# Designing a nanobody against archaeal IF-5A

The target was translation initiation factor IF-5A from Archaea.

Target sequence: MPGTTRVEVRTLKVGRYVALDDNAYKILGMSKSKPGKHGGAKARIELEDIFTGQKKSHVSPVTDSINVPMIEKGSAIITHIDGGEVHAMDNKTYETLILPLDGMSLEAGGEILWMEAMGRYKIIRDH

Starting nanobody, numbered sequentially rather than by an antibody scheme: DVQLVESGGGLVQPGGSLRLSCAASESIFSKQRFAWYRQGPGEQRELVAVINEYGRTGYADSVKGRFTISRDNAKNMVYLLMSNLRPEDTAVYYCNRNASKPWGQGTQVTVSS

Co-folded model of the target and the binder:
């Protein structure tokens, strides 16, 4: 899967990311069970799609492999806002980026921070 | 505080050309990024073109291939050469560094069929 690497589930931590079914998720919570015999421990992982906000649970043996998305970040200058879309120039390449407005109050010439995962872009909010 | 003064606007027919000028009065001009913006009647201001301190340029899709931004560091000038003008290019054009307030008075470009 392009833009991902594989890690063991046991190495995952809250605040990090996973890729499932071609979607990127932020880990909101984890719980692990440790059975009284060798092996078989499972992790319950609470996830939030970083682009849609949809939440879900994922259960996996801690010894399984899972995809982790490569995260890119940068800055851009807004050229204009058209409906719910922010059109911007990447500060490094001056290539056009289109990002969701997501209810933010923005204007042309303003500078934004963005993130990209698996070909999708979003504006990183000020918090 | 840097003073930026726009000039060179006017009335032009569709398909015509104009060159806008932006004079910087005080600054370390050669170390700064400059951009041209425009605001049409009843519209939000939009960024049109940018030029960085190294001379690299970027353009809004609406003007690519028609507009050219340039700078002359010896004269502390930024230019916008506008070619093949269309009625939708009618706007007040502004020069600015980083969308910093206050904006200048701008220079009016009117493309009239």
């Amino acid at each position: 899967m392009p833009g991902t690497t594989r890690v063991e589930v046991r190495t995952l931590k809250v605040g990090r990311y996973v890729a499932l079914d071609d979607n990127a998720y932020k880990i909101l919570g984890m719980s692990k069970s440790k059975p009284g015999k060798h092996g078989g421990a499972k992790a319950r992982i609470e996830l939030e799609d970083i682009f849609t906000g949809q939440k879900k649970s994922h259960v996996s043996p801690v010894t399984d492999s899972i995809n982790v998305p490569m995260i890119e970040k940068g800055s851009a200058i807004i050229t204009h806002i058209d409906g719910g879309e922010v059109h911007a120039m990447d500060n490094k390449t001056y290539e056009t980026l289109i990002l969701p407005l997501d209810g933010m109050s923005l204007e042309a010439g303003g500078e934004i921070l963005w993130m990209e995962a698996m070909g999708r872009y979003k504006i990183i909010r000020d918090h | 505080d840097v003073q930026l003064v726009e000039s060179g606007g006017g009335l032009v027919q569709p398909g015509g050309s104009l060159r806008l000028s932006c004079a910087a009065s005080e600054s370390i001009f050669s170390k700064q990024r400059f951009a041209w913006y425009r605001q049409g009647p009843g519209e939000q201001r939009e960024l049109v073109a940018v030029i960085n301190e190294y001379g690299r340029t970027g353009y809004a899709d609406s003007v690519k291939g028609r507009f050219t931004i340039s700078r002359d560091n010896a004269k502390n000038m930024v230019y916008l050469l506008m070619s093949n003008l269309r009625p939708e290019d009618t706007a007040v054009y502004y020069c600015n560094r980083n969308a910093s307030k206050p904006w200048g008075q701008g220079t009016q470009v009117t493309v009239s069929s």

Every structure and binding effect described here was predicted by computation, and none was measured in an experiment.

Trial 1. The binder bearing p.Asn52Ile, p.Arg56Gly, p.Gly58Glu and p.Tyr59Arg was predicted to stick to the target less well than the starting design. All four substitutions lay in CDR2, the second of the nanobody's three binding loops. Neither design settled into a reliable position on the target, so no contacts could explain the drop, and the starting sequence remained the best design so far.

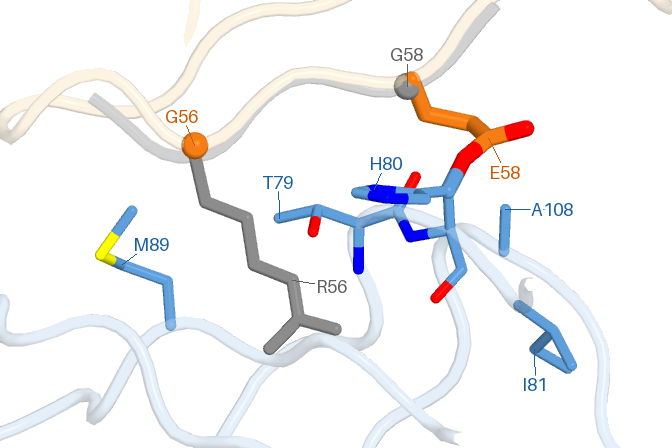
The binder's p.Arg56Gly and p.Gly58Glu near target Thr79, His80, Ile81 and Met89, with the old binder laid onto the new pose, old side chains in gray, new ones in orange and target residues in blue. In every panel, a dashed line is a polar contact in that particular model; the description keeps to bonds found in a majority of the models.

Trial 2. For the variant with p.Asn52Leu, p.Arg56Trp, p.Thr57Leu and p.Ala99Arg, the predicted strength of binding shrank. Three polar CDR2 residues had become hydrophobic, and a small CDR3 residue had become long and positively charged. Hydrophobic side chains can help when they find a matching surface to bury against, but this variant had no dependable binding position either. It was dropped.

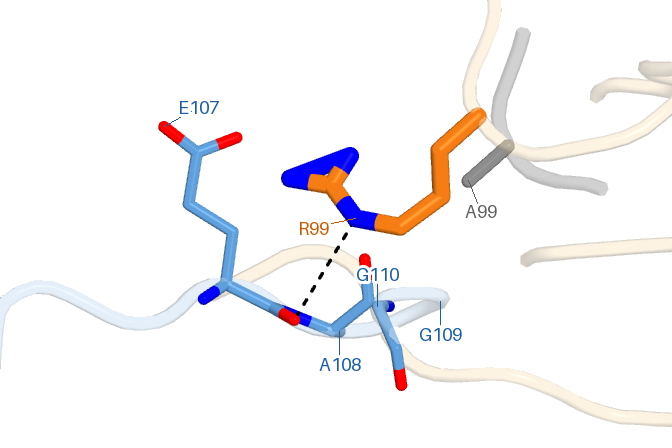
The binder's p.Ala99Arg beside target Glu107, Ala108, Gly109 and Gly110.

Trial 3. Next came p.Arg33Gln on its own, and the computed verdict was a loss. The substitution kept a polar side chain in CDR1 but removed its positive charge. With no trustworthy placement before or after, the cause could not be traced to a contact. The binder kept Arg33.

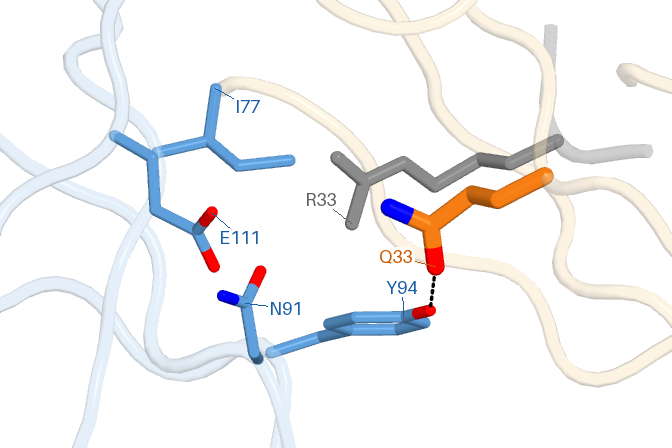
The binder's p.Arg33Gln with target Ile77, Asn91, Tyr94 and Glu111.

Trial 4. Pairing p.Glu53Ser with p.Thr57Ala gave a large gain in predicted affinity. The nanobody now took up a credible position on the target, although the two new CDR2 residues did little there: Ser53 made no lasting contact, and Ala57 only grazed the target's Tyr94. Both substitutions shortened a side chain and one removed a negative charge, so they may have cleared an obstacle and let neighboring residues reach the surface. Neither was tried alone, so the credit belonged to the pair. Both were carried forward in the new best design so far.

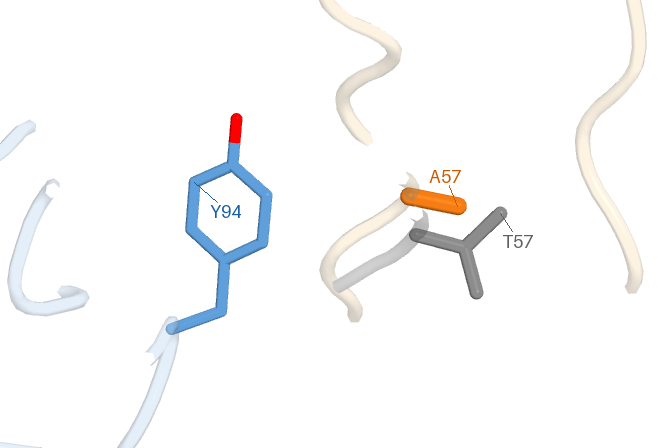
The binder's p.Thr57Ala next to target Tyr94.

Trial 5. By the prediction, p.Tyr59Gln left the binder holding the target about as tightly as the best design so far. The old tyrosine had only brushed the target's Met89, and the glutamine did the same, which suggested that the aromatic ring contributed little. Elsewhere, the binder's Arg56 lost its packing against target Thr93 and its hydrogen bond to that residue's backbone, at no evident cost. With nothing gained, Tyr59 stayed.

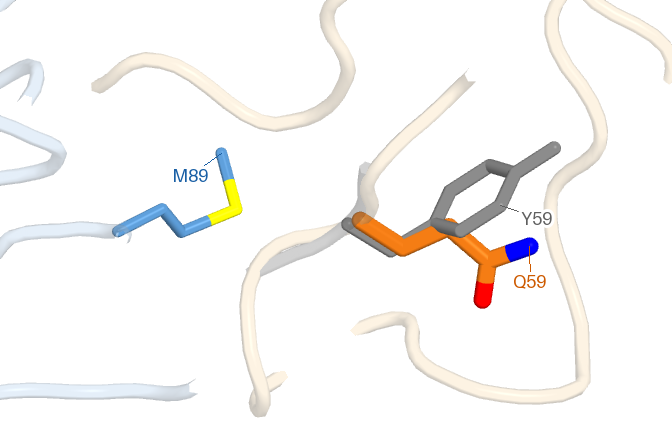
The binder's p.Tyr59Gln beside target Met89.

Trial 6. The binder carrying p.Val50Phe, p.Asn52Trp, p.Gly58Trp and p.Tyr59Val was expected to stick far less well than the best design so far. Before these CDR2 substitutions, Val50 had rested against the target's Met89 and Tyr94, while Asn52, Gly58 and Tyr59 each skimmed one or both of them. Afterward there was no reliable binding position. Three new aromatic side chains may have overcrowded this hydrophobic patch, though no single one could be blamed. None of the four substitutions was kept.

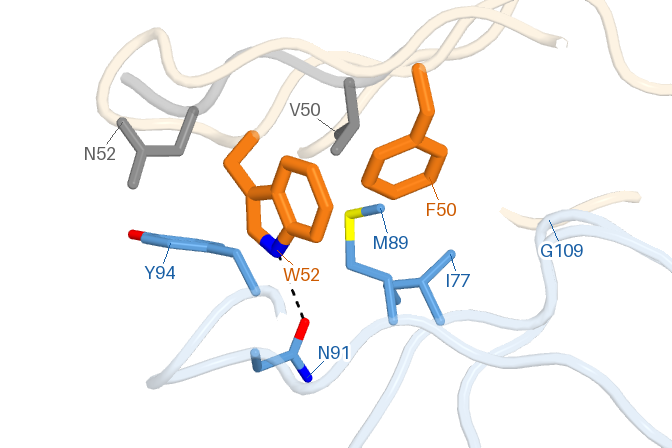
The binder's p.Asn52Trp and p.Val50Phe with target Ile77, Met89, Asn91, Tyr94 and Gly109.

Trial 7. With p.Val50Ala alone, the modelled strength of binding fell sharply. Valine's branched side chain had nestled against the target's Met89 and Tyr94, and trimming it to a methyl group left the nanobody without a convincing place on the target. Alanine was probably too short to fill that space. Together with the phenylalanine variant, this hinted that the site needed a hydrophobic residue of a particular size. Val50 was retained.

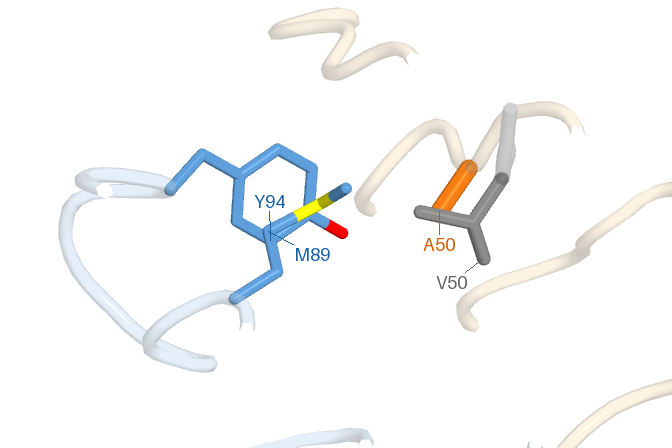
The binder's p.Val50Ala facing target Met89 and Tyr94.

Trial 8. For p.Arg56Tyr, the predicted verdict was a heavy loss. The binder's arginine had been doing two jobs, hydrogen bonding to the backbone of target Lys92 and Thr93 while lying against Thr93 and Tyr94. The tyrosine variant could not be placed with confidence. Arginine offers several hydrogen bond donors at the end of a flexible chain, a good match for backbone carbonyls in a loop, and a rigid ring with one hydroxyl presumably could not stand in for it. The substitution was discarded.

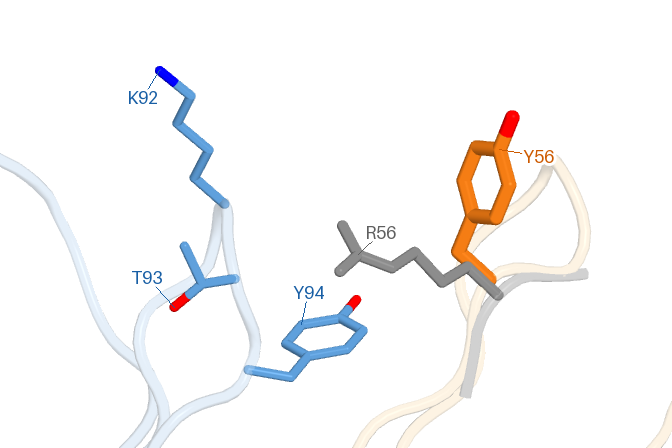
The binder's p.Arg56Tyr with target Lys92, Thr93 and Tyr94.

Trial 9. The p.Asn52Met variant showed a large loss of predicted affinity. The binder's Asn52 had made only glancing contact with target Tyr94, yet with methionine the binding position became uncertain. So light a contact did not explain so large an effect. Asparagine may have helped shape CDR2, or its small, neutral, polar side chain may simply have suited the space. It stayed in place.

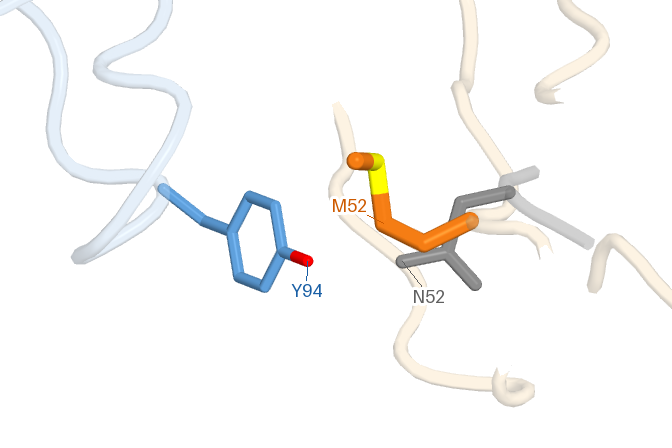
The binder's p.Asn52Met near target Tyr94.

Trial 10. Together, p.Arg33Leu, p.Val50Leu, p.Gly58Lys and p.Tyr59Asn were predicted to leave the binder holding the target much less tightly. Arg33 had formed a salt bridge with the target's Glu111, something leucine cannot do. The other three substitutions reshaped the face that met target Met89 and Tyr94, putting a long, charged side chain where Gly58 had none. No dependable binding position remained. Either the missing charge pair or crowding could have been responsible, and the set was dropped.

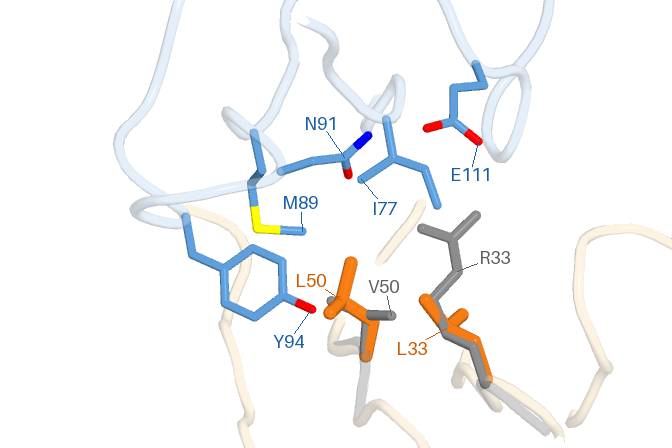
The binder's p.Val50Leu and p.Arg33Leu, with the variant laid onto the earlier design's pose, near target Ile77, Met89, Asn91, Tyr94 and Glu111.

Trial 11. The binder bearing p.Arg33Asn, p.Val50Leu, p.Ala57Met and p.Tyr59Trp was computed to stick far more weakly than the best design so far. Asparagine, though polar, lacked the charge and reach with which Arg33 had paired with target Glu111. The remaining substitutions all added bulk where the binder had touched target Met89 or Tyr94. Once more the nanobody found no clear position, the individual effects could not be separated, and nothing was carried forward.

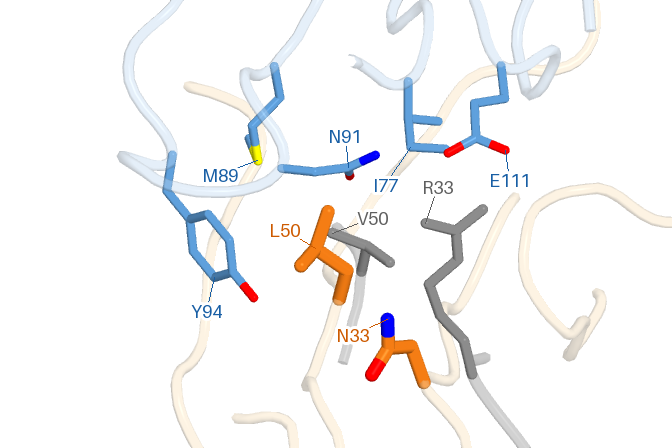
The binder's p.Val50Leu and p.Arg33Asn with target Ile77, Met89, Asn91, Tyr94 and Glu111.

Trial 12. For the variant combining p.Val50Ile, p.Ala57Met, p.Gly58Met and p.Ala99Gln, predicted binding strength dropped steeply. Each substitution enlarged a small residue at the interface. The three in CDR2 had faced the target's Met89 and Tyr94 patch, while Ala99 in CDR3 had sat against target Gly109. Since glycine has no side chain, a partner can lie very close to its backbone, perhaps too close to accommodate glutamine. The variant had no reliable placement to test that idea against, and it was set aside.

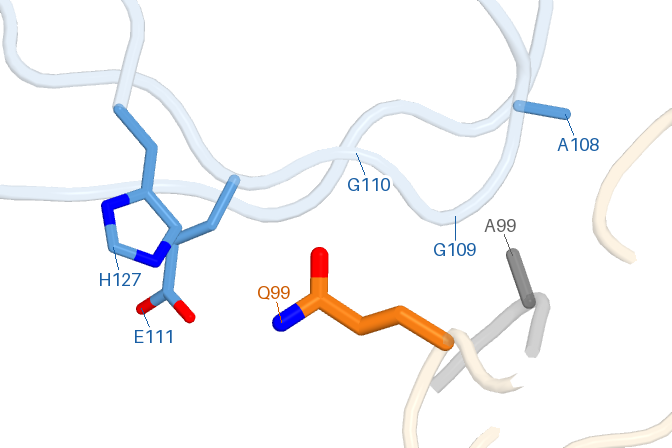
The binder's p.Ala99Gln, with the variant laid onto the earlier design's pose, near target Ala108, Gly109, Gly110 and Glu111.

Trial 13. The verdict on p.Asn52Asp with p.Arg56Tyr was a large predicted loss. The pair put a negative charge where the binder had brushed target Tyr94 and again removed the arginine that bonded to the backbone of target Lys92 and Thr93. The binding position became unclear, as it had with p.Arg56Tyr alone. Aspartate therefore offered no rescue, although its own effect could not be read from this trial. Neither substitution was kept.

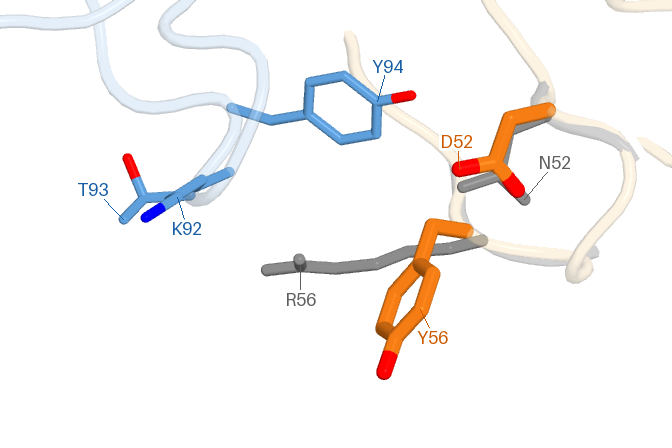
The binder's p.Arg56Tyr and p.Asn52Asp, with the variant laid onto the earlier design's pose, beside target Lys92, Thr93 and Tyr94.

Trial 14. The single substitution p.Ala99Pro brought a gain in predicted affinity. Alanine had rested on the target's Gly109, and proline kept that contact while also reaching target Glu107. Its compact ring adds packing surface close to the backbone, which plausibly suited this spot better than the long arginine and glutamine tried in earlier combinations. Proline also restricts backbone motion and may have steadied CDR3. This variant became the best design so far.

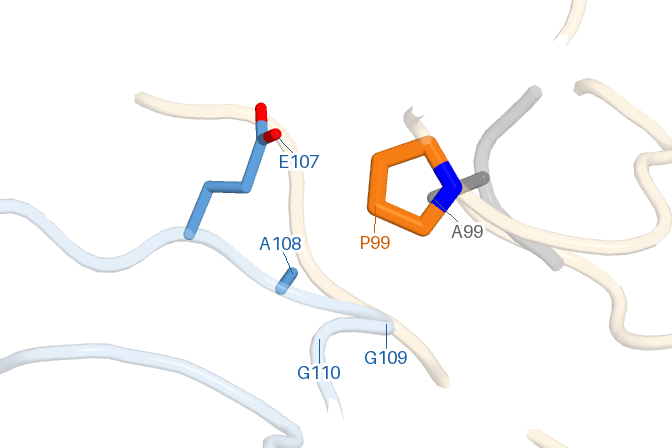
The binder's p.Ala99Pro against target Glu107, Ala108, Gly109 and Gly110.

Trial 15. In the prediction, p.Ile28Thr, p.Gln32Asn, p.Phe34Trp and p.Lys101Thr left the binder gripping the target more tightly. None of these positions, three in CDR1 and one in CDR3, made steady contact with the target before or after. The new contact came from the binder's unchanged Arg33, which now lay against target Ile77. Substitutions on either side of that arginine may have adjusted how the loop presented it, but no one of the four could be singled out. All were carried forward into the best design so far.

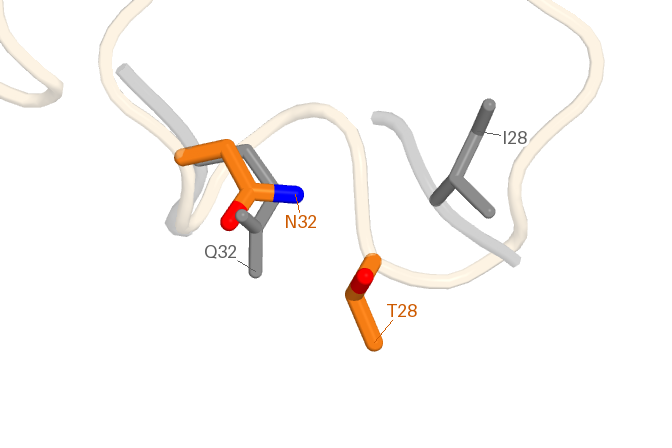
The binder's p.Ile28Thr and p.Gln32Asn, with no target residue close enough to be drawn.

Trial 16. The binder with p.Arg33Asp, p.Asn52Arg, p.Gly58Phe and p.Pro99Leu was predicted to stick far less well than the best design so far. Arg33 had been packing against target Ile77, hydrogen bonding to Asn91 and forming the salt bridge with Glu111, which aspartate would be expected to repel. Large side chains also replaced the binder's Asn52 and Gly58 beside target Tyr94, and leucine displaced the proline that had fitted against target Glu107 and Gly109. With every one of these sites disturbed, no credible binding position survived, and the variant was dropped.

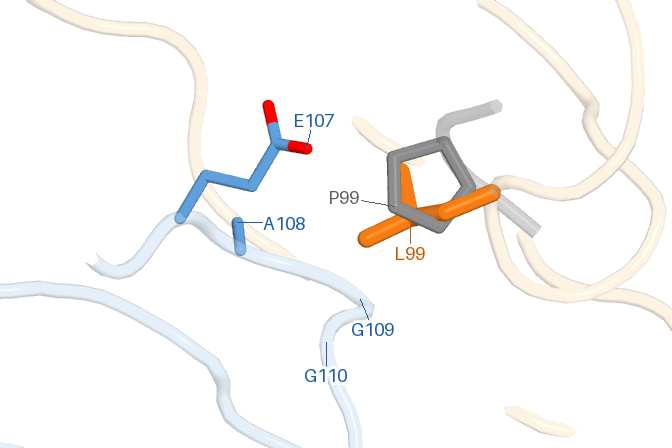
The binder's p.Pro99Leu, with the variant laid onto the earlier design's pose, near target Glu107, Ala108, Gly109 and Gly110.

The best design overall came from trial 15 and carried p.Ile28Thr, p.Gln32Asn, p.Phe34Trp, p.Glu53Ser, p.Thr57Ala, p.Ala99Pro and p.Lys101Thr. It was predicted to bind far better than the starting nanobody, although confidence in its modelled interface was only moderate.

Final sequence: DVQLVESGGGLVQPGGSLRLSCAASESTFSKNRWAWYRQGPGEQRELVAVINSYGRAGYADSVKGRFTISRDNAKNMVYLLMSNLRPEDTAVYYCNRNPSTPWGQGTQVTVSS

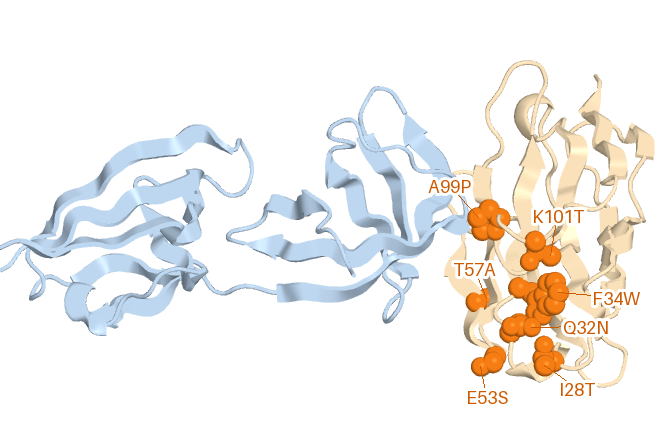
The whole final complex, with the target in pale blue, the binder in pale orange and the side chains that differ from the start as orange spheres.

For this target, the predictions favored four main side chains in the binding loops. Arginine at binder position 33 supplied the charge for target Glu111, a hydrogen bond to Asn91 and packing against Ile77. A second arginine at 56 bonded to the backbone of target Lys92 and lay against Tyr94. Valine at 50 gave that same tyrosine a modestly sized hydrophobic partner, and proline at 99 fitted closely against target Glu107 and Gly109.

The nanobody's framework completed the modelled interface. Its Tyr37 rested on target Ala108 and Gly109, its Ala60 on target Thr79, and its Asp61 hydrogen bonded to target Thr96. The binder's Leu47 packed against target Ile77 and Thr79 and shared a backbone hydrogen bond with the latter. These positions were never varied, so their preferences remained untested.

Around those contacts, the predictions favored small residues in CDR2: Asn52, Gly58, and Ser53 together with Ala57. Position 59 tolerated glutamine as well as tyrosine. They argued against replacing either arginine, shrinking Val50 or putting methionine at 52. With less certainty, because those substitutions came in groups, they also argued against long side chains at 99 and against added bulk facing the target's Met89 and Tyr94.